# Editing a minibinder against an LprI-like protein

The target is a lysozyme inhibitor LprI-like N-terminal domain-containing protein from Gammaproteobacteria.

Target sequence: MKIRVALLLVLLLPFSSHAQEFVEKPINKFPTLADFSSVSEFENNINEYVQECLYNSGGGSLVRRCFVSYELWDRELNHYYQLLYKSSDESTKKLLIMSQRSWLKSRDDTIQFNSHLLDDKYNKQGTMYLAMRADEVNTIISPIIKNRALLLKMWFELKGNH

Starting binder sequence: SPREEFDDLLALFVAFFKNGNFKGARSIMKLIRSAARASGDPDVISVAERLAAKAASANSPESLREVDELLRELYDLYERVME

Backbone model:
């Protein structure tokens, strides 16, 4: 995927004498879910980043990198899994590990099936079709990660009233 | 090339529109419409205008599918015209 549209967009944006380039934010530099009073505020913060990233991406392959929702929810999922694991006795840890393994298997099988359907739907070459595919993957798969993260958070909160 | 540039504009529109950046999407649509007019093909122009109108009012699953259908139609048509 080429970045030719990126050059056109840079030329169309207001020029300044010291134009600053957008730098992708590492996942570990984003605020955590706990930093917000609600899931909606956490997701609004993600969406603000996505919009800024898109404005500065210029199209092409960089557009796909703007969609950080999956990675941020995966970070939250792993965080609450670890909190729940550390707060659990050995018998509870064994059950938690079994639950997580089953979910990971289901996640992977779901991603594989979705990929199969999307390959059929988006079987043409072109930057537009790659963008449509990437957006649809994010739309379908990201909520699956979010829902597991929130479940693990709920389980941790259920246990931890100290 | 004009074909690759148009393809990139459609990709950017998809990214903005699908992620709720309607200001960005409208800005890109102006560029798409300009490129369509530059093609000189009345069918390309007509599809681009219909896409712009549908995207401006899309708020339901059905209307969003119609936007996707128009995007695919515009892509295929422009590719053929600019062959």
């Amino acid at each position: 995927m080429k970045i030719r549209v990126a050059l056109l967009l840079v030329l169309l944006l207001p020029f300044s004498s010291h134009a600053q380039e957008f730098v992708e934010k590492p996942i570990n530099k984003f605020p955590t879910l706990a930093d917000f009073s609600s899931v909606s505020e956490f997701e609004n913060n993600i969406n603000e980043y996505v919009q800024e990233c898109l404005y500065n991406s210029g199209g092409g392959s960089l557009v796909r990198r703007c969609f950080v929702s999956y990675e941020l929810w995966d970070r939250e999922l792993n965080h609450y899994y670890q909190l729940l694991y550390k707060s659990s006795d050995e018998s509870t840890k064994k059950l938690l590990i079994m639950s997580q393994r089953s979910w990971l298997k289901s996640r992977d099988d779901t991603i594989q099936f979705n990929s199969h359907l999307l390959d059929d739907k988006y079987n043409k070459q072109g930057t537009m079709y790659l963008a449509m595919r990437a957006d649809e993957v994010n739309t379908i798969i990201s909520p699956i990660i979010k829902n597991r993260a929130l479940l693990l958070k709920m389980w941790f909160e259920l246990k931890g009233n100290h | 090339s004009p074909r690759e540039e148009f393809d990139d504009l459609l990709a950017l529109f998809v990214a903005f529109f699908k992620n709720g950046n309607f200001k960005g999407a409208r800005s890109i649509m102006k560029l798409i419409r300009s490129a369509a007019r530059a093609s000189g093909d009345p069918d390309v122009i007509s599809v681009a205008e219909r896409l712009a109108a549908k995207a401006a009012s899309a708020n339901s699953p059905e209307s969003l599918r119609e936007v996707d259908e128009l995007l695919r139609e515009l892509y295929d048509l422009y590719e053929r015209v600019m062959e």

Every structure and binding outcome here is predicted rather than measured.

## 1. Alanine in place of Asp7

It seems that alanine in place of the binder's Asp7 is very unfavorable to predicted binding. From helix 1, the aspartate rests against the target's Gly126 and Thr127 and hydrogen-bonds to the backbone of Thr127 and Met128. An alanine side chain cannot make such bonds, and no reliable bound arrangement emerges. The starting binder remains the working design.

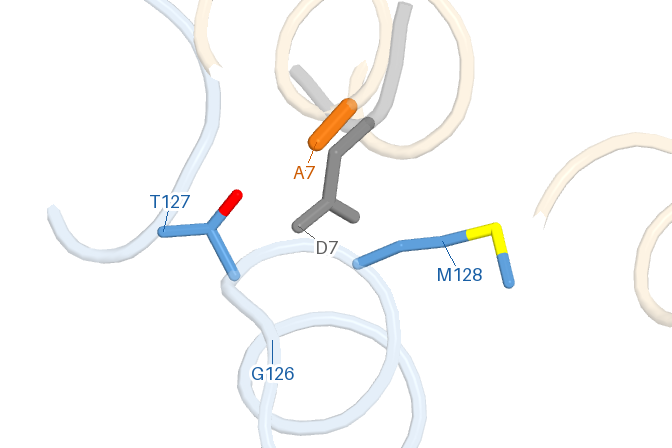
Alanine (orange) in place of Asp7 (gray), with the target's Gly126, Thr127 and Met128 in blue. These views use one predicted model apiece and draw its polar contacts as dashes; only those that persist from model to model count as bonds in the text.

## 2. Isoleucine in place of Asp7

Carrying isoleucine in place of Asp7, the binder is greatly impaired in predicted binding, and again its placement is uncertain. Isoleucine supplies the bulk that alanine lacks, but no polar atoms. Together, the two candidates suggest that this position depends on hydrogen bonding to the target's backbone, and Asp7 stays.

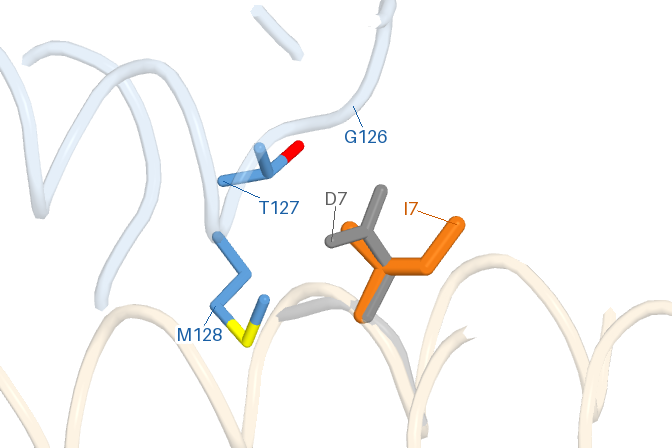
Isoleucine in place of Asp7, overlaid on the earlier pose beside the target's Gly126, Thr127 and Met128.

## 3. Lysine in place of Val14

Introducing lysine in place of Val14 sharply lowers the binder's predicted affinity. This helix 1 valine sits against the target's nonpolar Ala131 and Met132, whereas the lysine candidate has no dependable pose. A long, charged side chain probably suits that patch in neither shape nor chemistry, and the edit is dropped.

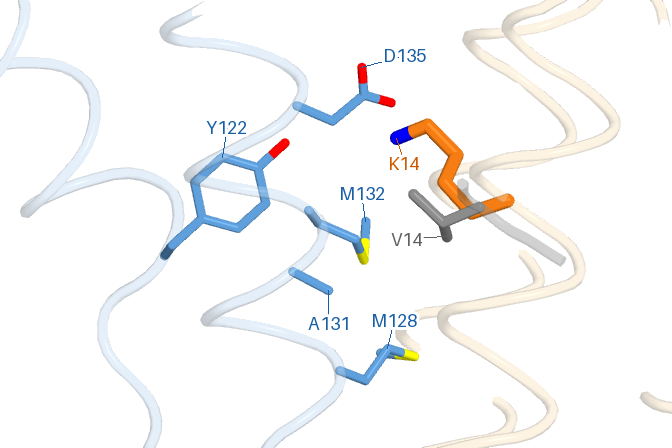
Lysine in place of Val14, near the target's Met128, Ala131, Met132 and Asp135.

## 4. Isoleucine in place of Asp68

With isoleucine in place of Asp68, the modelled complex seems more loosely bound. The aspartate, on binder helix 4, lies against the target's Met132. Isoleucine ordinarily pairs well with methionine, yet this candidate cannot be placed with confidence. That contact does not explain the loss, and Asp68 is kept.

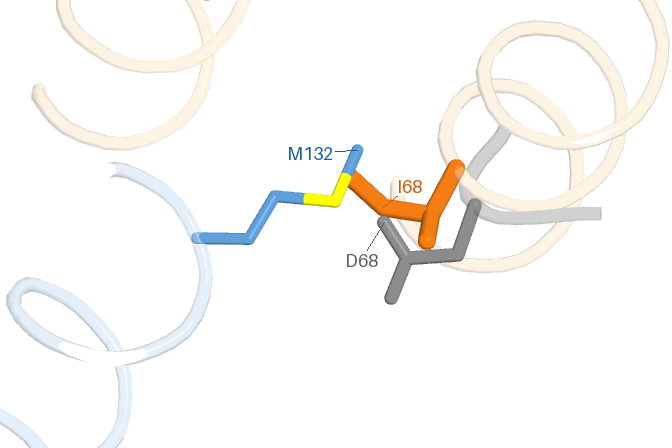
Isoleucine in place of Asp68, beside the target's Met132.

## 5. Tryptophan in place of Glu4

Under an edit placing tryptophan at Glu4, the binder's computed affinity moves steeply downward. The glutamate, early in helix 1, has no consistent partner on the target, and the candidate yields no trustworthy pose, so the contacts offer no explanation. The working design retains Glu4.

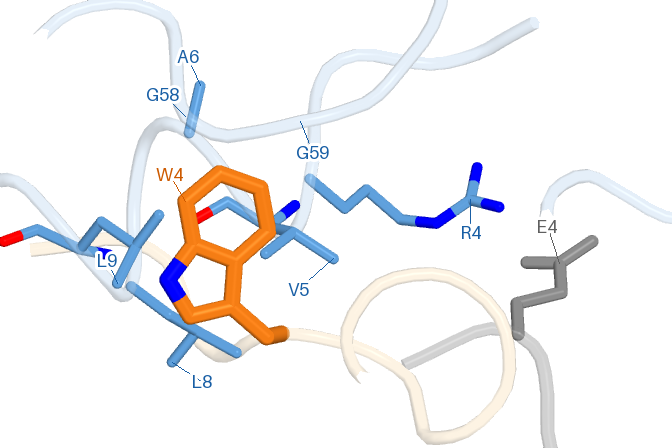
Tryptophan in place of Glu4, overlaid on the earlier pose, with target residues including Arg4, Leu8, Gly58 and Gly59.

## 6. Histidine in place of Tyr75

It seems that histidine in place of Tyr75 is favorable to predicted binding. On helix 4, the tyrosine touches the target's Gly126, Met128 and Tyr129 and hydrogen-bonds to the backbone of Gln125. Histidine keeps only the packing against Met128 and Tyr129, but the binder's Asp76 gains a hydrogen bond to Tyr129. The smaller ring may let this part of the helix settle better. His75 enters the working design.

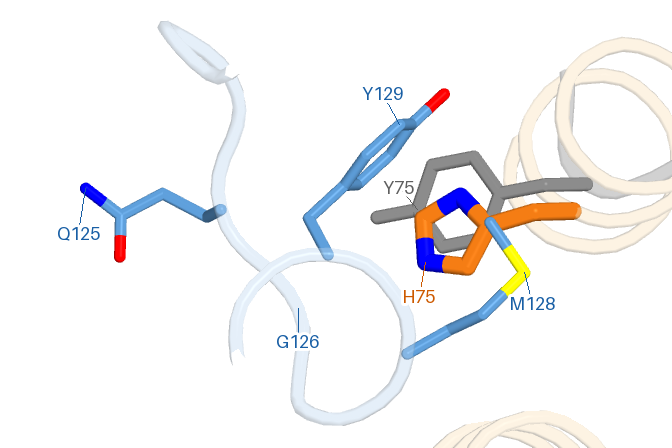
Histidine in place of Tyr75, with the target's Gln125, Gly126, Met128 and Tyr129.

## 7. Alanine in place of Arg72

Carrying alanine in place of Arg72, the binder is essentially unchanged in predicted binding. The helix 4 arginine leans on the target's Tyr129 but brings its positive charge near the target's Lys121. Alanine still touches Tyr129 and removes that repulsion, a benefit perhaps offset by its smaller surface. Arg72 remains in the working design.

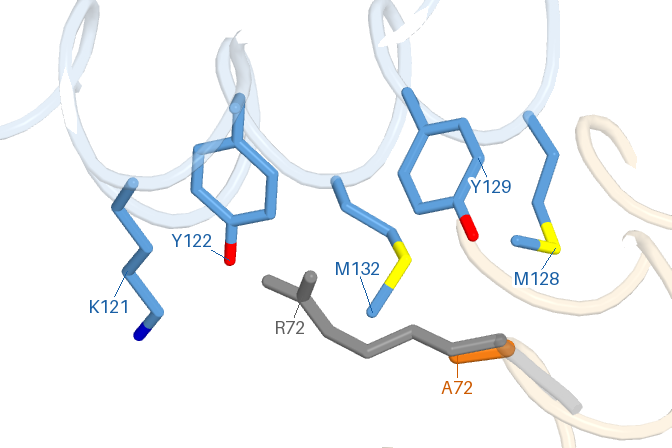
Alanine in place of Arg72, near the target's Lys121, Tyr122, Tyr129 and Met132.

## 8. Leucine in place of Asp76

Introducing leucine in place of Asp76 lowers the binder's expected affinity. This helix 4 aspartate forms a salt bridge with the target's Lys124 and a hydrogen bond with its Tyr129. Leucine can form neither and finds no lasting contact of its own, which likely accounts for the decline. Asp76 stays.

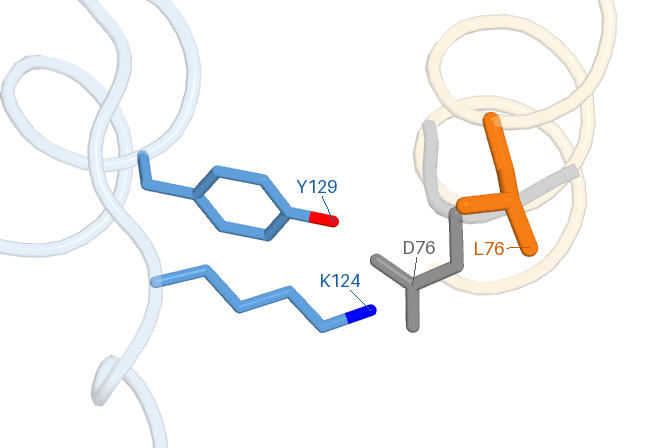
Leucine in place of Asp76, with the target's Lys124 and Tyr129.

## 9. Glycine in place of Ala15

With glycine in place of Ala15, the modelled complex seems more tightly bound. The helix 1 alanine presses on the target's Leu54, while glycine only grazes Leu54 and Phe67. Over on helix 4, Arg72 gains packing against the target's Met132, and Asp76 against its Lys124. Glycine usually costs helix stability, but removing a methyl group here may let the whole binder sit closer. Gly15 is carried forward.

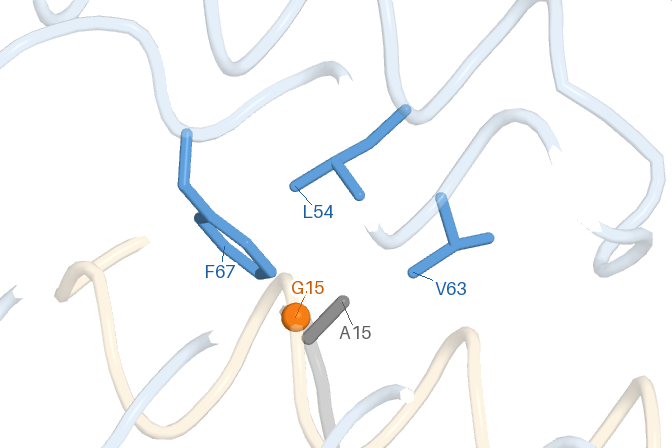
Glycine in place of Ala15, with the target's Leu54, Val63 and Phe67.

## 10. Lysine in place of Glu4

When lysine stands in place of Glu4, the binder's predicted affinity moves far downward. As with tryptophan, the bound arrangement becomes uncertain, although the glutamate has no regular target contact to lose. Its negative charge might stabilize the start of helix 1, but the contacts cannot confirm this. The edit is discarded.

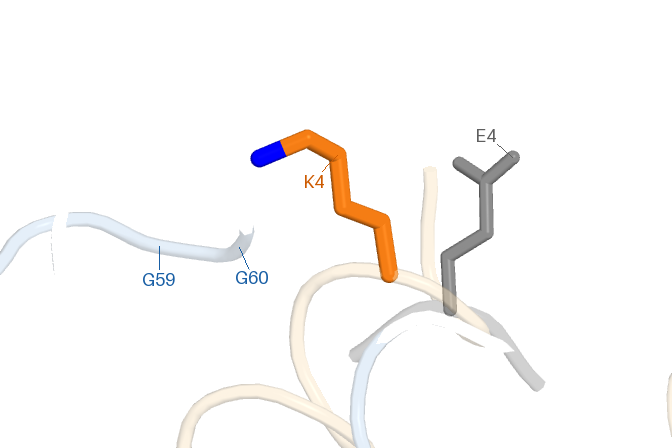
Lysine in place of Glu4, with the target's Gly59 and Gly60.

## 11. Methionine in place of Arg72

It seems that methionine in place of Arg72 favors binding in the prediction. Methionine preserves the arginine's packing against the target's Tyr129 and Met132, adds Tyr122, and removes the positive charge near Lys121. The binder's Asp7 also gains a hydrogen bond to the target's Thr127. Since alanine removes the charge without benefit in an earlier design, the long nonpolar side chain probably matters. Met72 joins the working design.

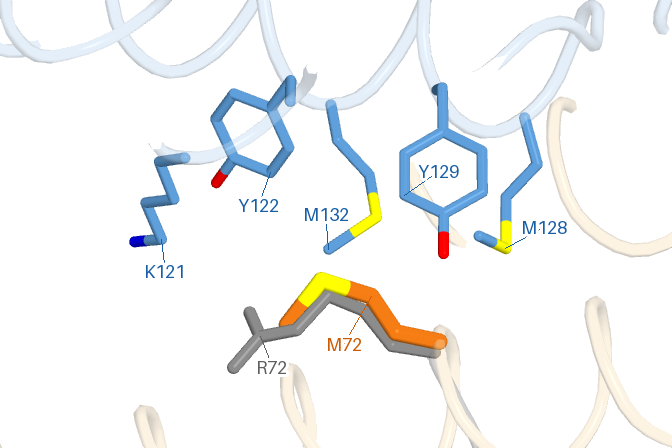
Methionine in place of Arg72, among the target's Lys121, Tyr122, Tyr129 and Met132.

## 12. Glycine in place of Asp68

Carrying glycine in place of Asp68, the binder is impaired in predicted binding. In the working design, the aspartate now forms a salt bridge with the target's Lys121 as well as touching Met132, though it lies near the like-charged Glu136. Glycine keeps only a faint touch on Met132. The lost contacts apparently outweigh any relief from repulsion, and Asp68 is retained.

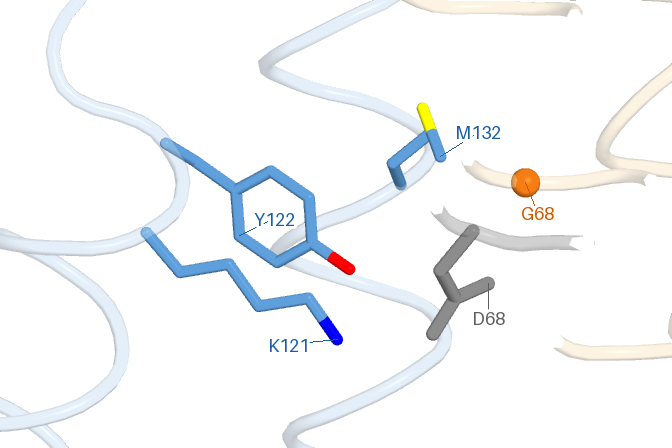
Glycine in place of Asp68, with the target's Lys121, Tyr122 and Met132.

## 13. Tyrosine in place of Phe16

Introducing tyrosine in place of Phe16 keeps the binder's computed affinity about level. The helix 1 phenylalanine lies against the target's Leu54 and Tyr55. Tyrosine holds on to Leu54 but exchanges the packing against Tyr55 for a hydrogen bond to that residue's backbone. The trade appears even, and Phe16 stays.

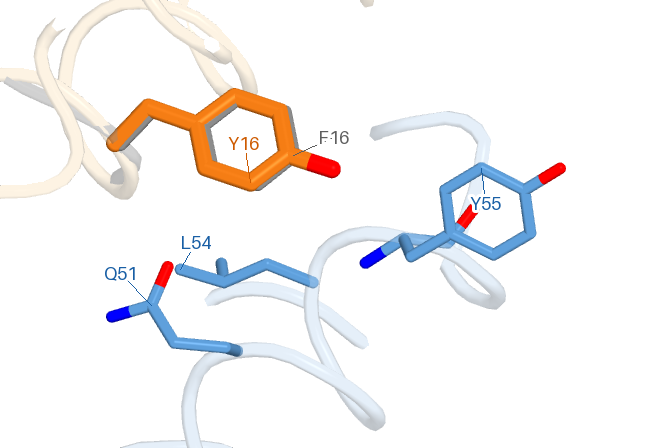
Tyrosine in place of Phe16, with the target's Gln51, Leu54 and Tyr55.

## 14. Glycine in place of Lys18

With glycine in place of Lys18, the predicted complex seems more loosely bound. The lysine rests against the target's Asp135, which glycine scarcely reaches, and the backbone of the binder's Asp7 also loses a hydrogen bond to the target's Thr127. Reduced packing and a more flexible helix 1 could both contribute. Lys18 is kept.

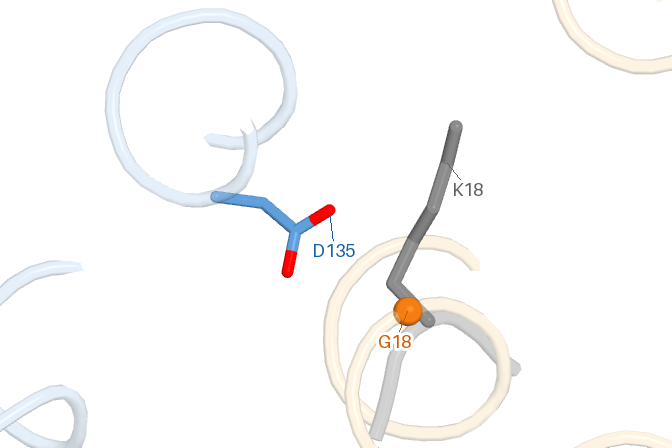
Glycine in place of Lys18, beside the target's Asp135.

## 15. Threonine in place of Asn19

Under the edit putting threonine in place of Asn19, the binder's expected affinity moves upward. Both side chains reach from helix 1 to the target's Val50 and Phe67, but the hydrogen bond switches from the target's Asp135 to its Gln51. The binder's loop residue Asn21 also gains a hydrogen bond to the target's Tyr55. With a methyl and a hydroxyl group, threonine may better match this partly nonpolar, partly polar surface. Thr19 is adopted.

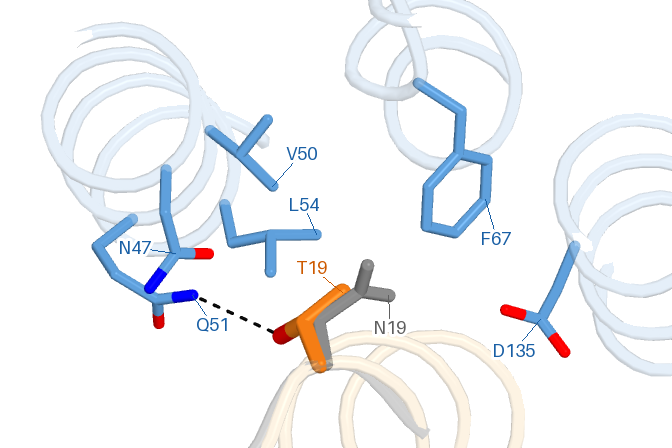
Threonine in place of Asn19, near the target's Val50, Gln51, Phe67 and Asp135.

## 16. Leucine in place of Val14

It seems that leucine in place of Val14 is strongly unfavorable to predicted binding. Leucine meets the same target residues, Ala131 and Met132, but the backbone of the binder's Asp7 loses its hydrogen bond to the target's Thr127. A longer side chain may push helix 1 out of position, which would also fit the lysine result. Val14 remains.

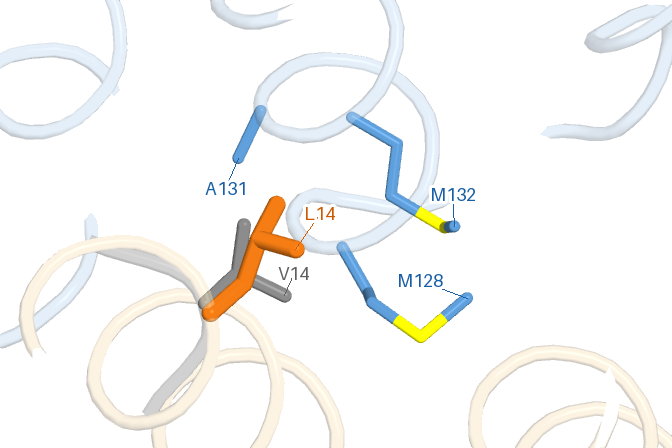
Leucine in place of Val14, with the earlier binder overlaid on the new pose by the target's Met128, Ala131 and Met132.

## 17. Threonine in place of Ser60

Carrying threonine in place of Ser60, the binder is about unchanged in predicted binding. Neither residue engages the target consistently from this loop. The binder's Met72 loses contact with the target's Tyr122 at no evident cost, suggesting that this contact alone is not decisive. The edit is not kept.

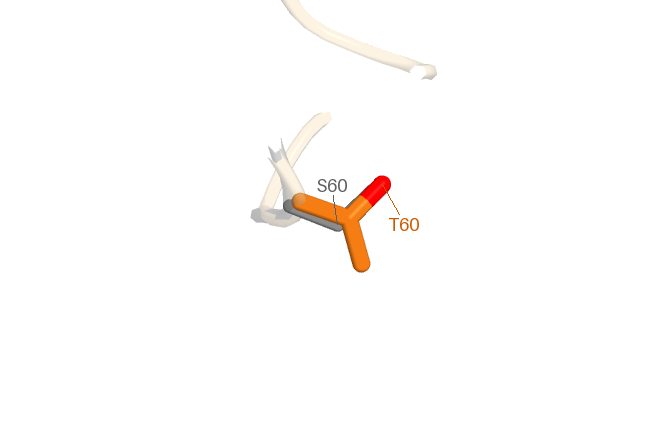
Threonine in place of Ser60, with no target residue near enough to show.

## What this target wants from a binder

The best design combines Gly15, Thr19, Met72 and His75, and is predicted, with a confidently modelled interface, to bind far better than the start.

Final binder sequence: SPREEFDDLLALFVGFFKTGNFKGARSIMKLIRSAARASGDPDVISVAERLAAKAASANSPESLREVDELLMELHDLYERVME

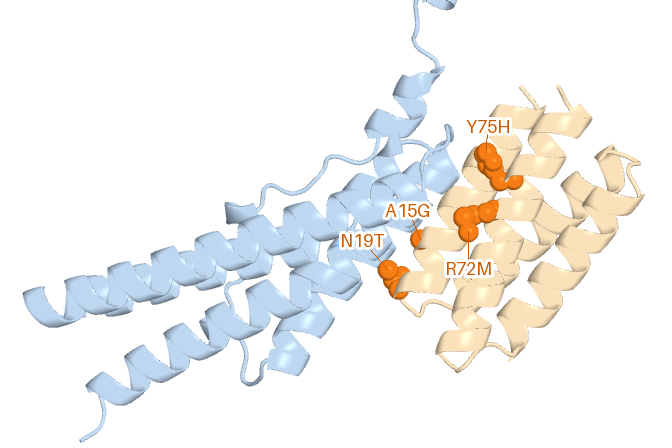
The final complex, with the target pale blue, the binder pale orange and the side chains that differ from the start as orange spheres.

On binder helix 1, the predictions favor aspartate at position 7 to hydrogen-bond with the target's Thr127 and Met128, and a compact valine at 14 against its Ala131 and Met132. They prefer glycine at 15 and threonine at 19 where the helix passes the target's Gln51, Leu54 and Phe67. Phenylalanine or tyrosine serves at 16, and lysine at 18 reaches the target's Asp135.

On helix 4, they favor methionine at 72 and histidine at 75 against the target's patch of Met128, Tyr129 and Met132, flanked by aspartates at 68 and 76 that pair with its Lys121 and Lys124.

The predictions argue against nonpolar replacements for the aspartates at 7, 68 and 76, longer side chains at 14, and glycine at 18 or 68. They also favor keeping the binder's Glu4 over tryptophan or lysine, even though it has no consistent partner on the target.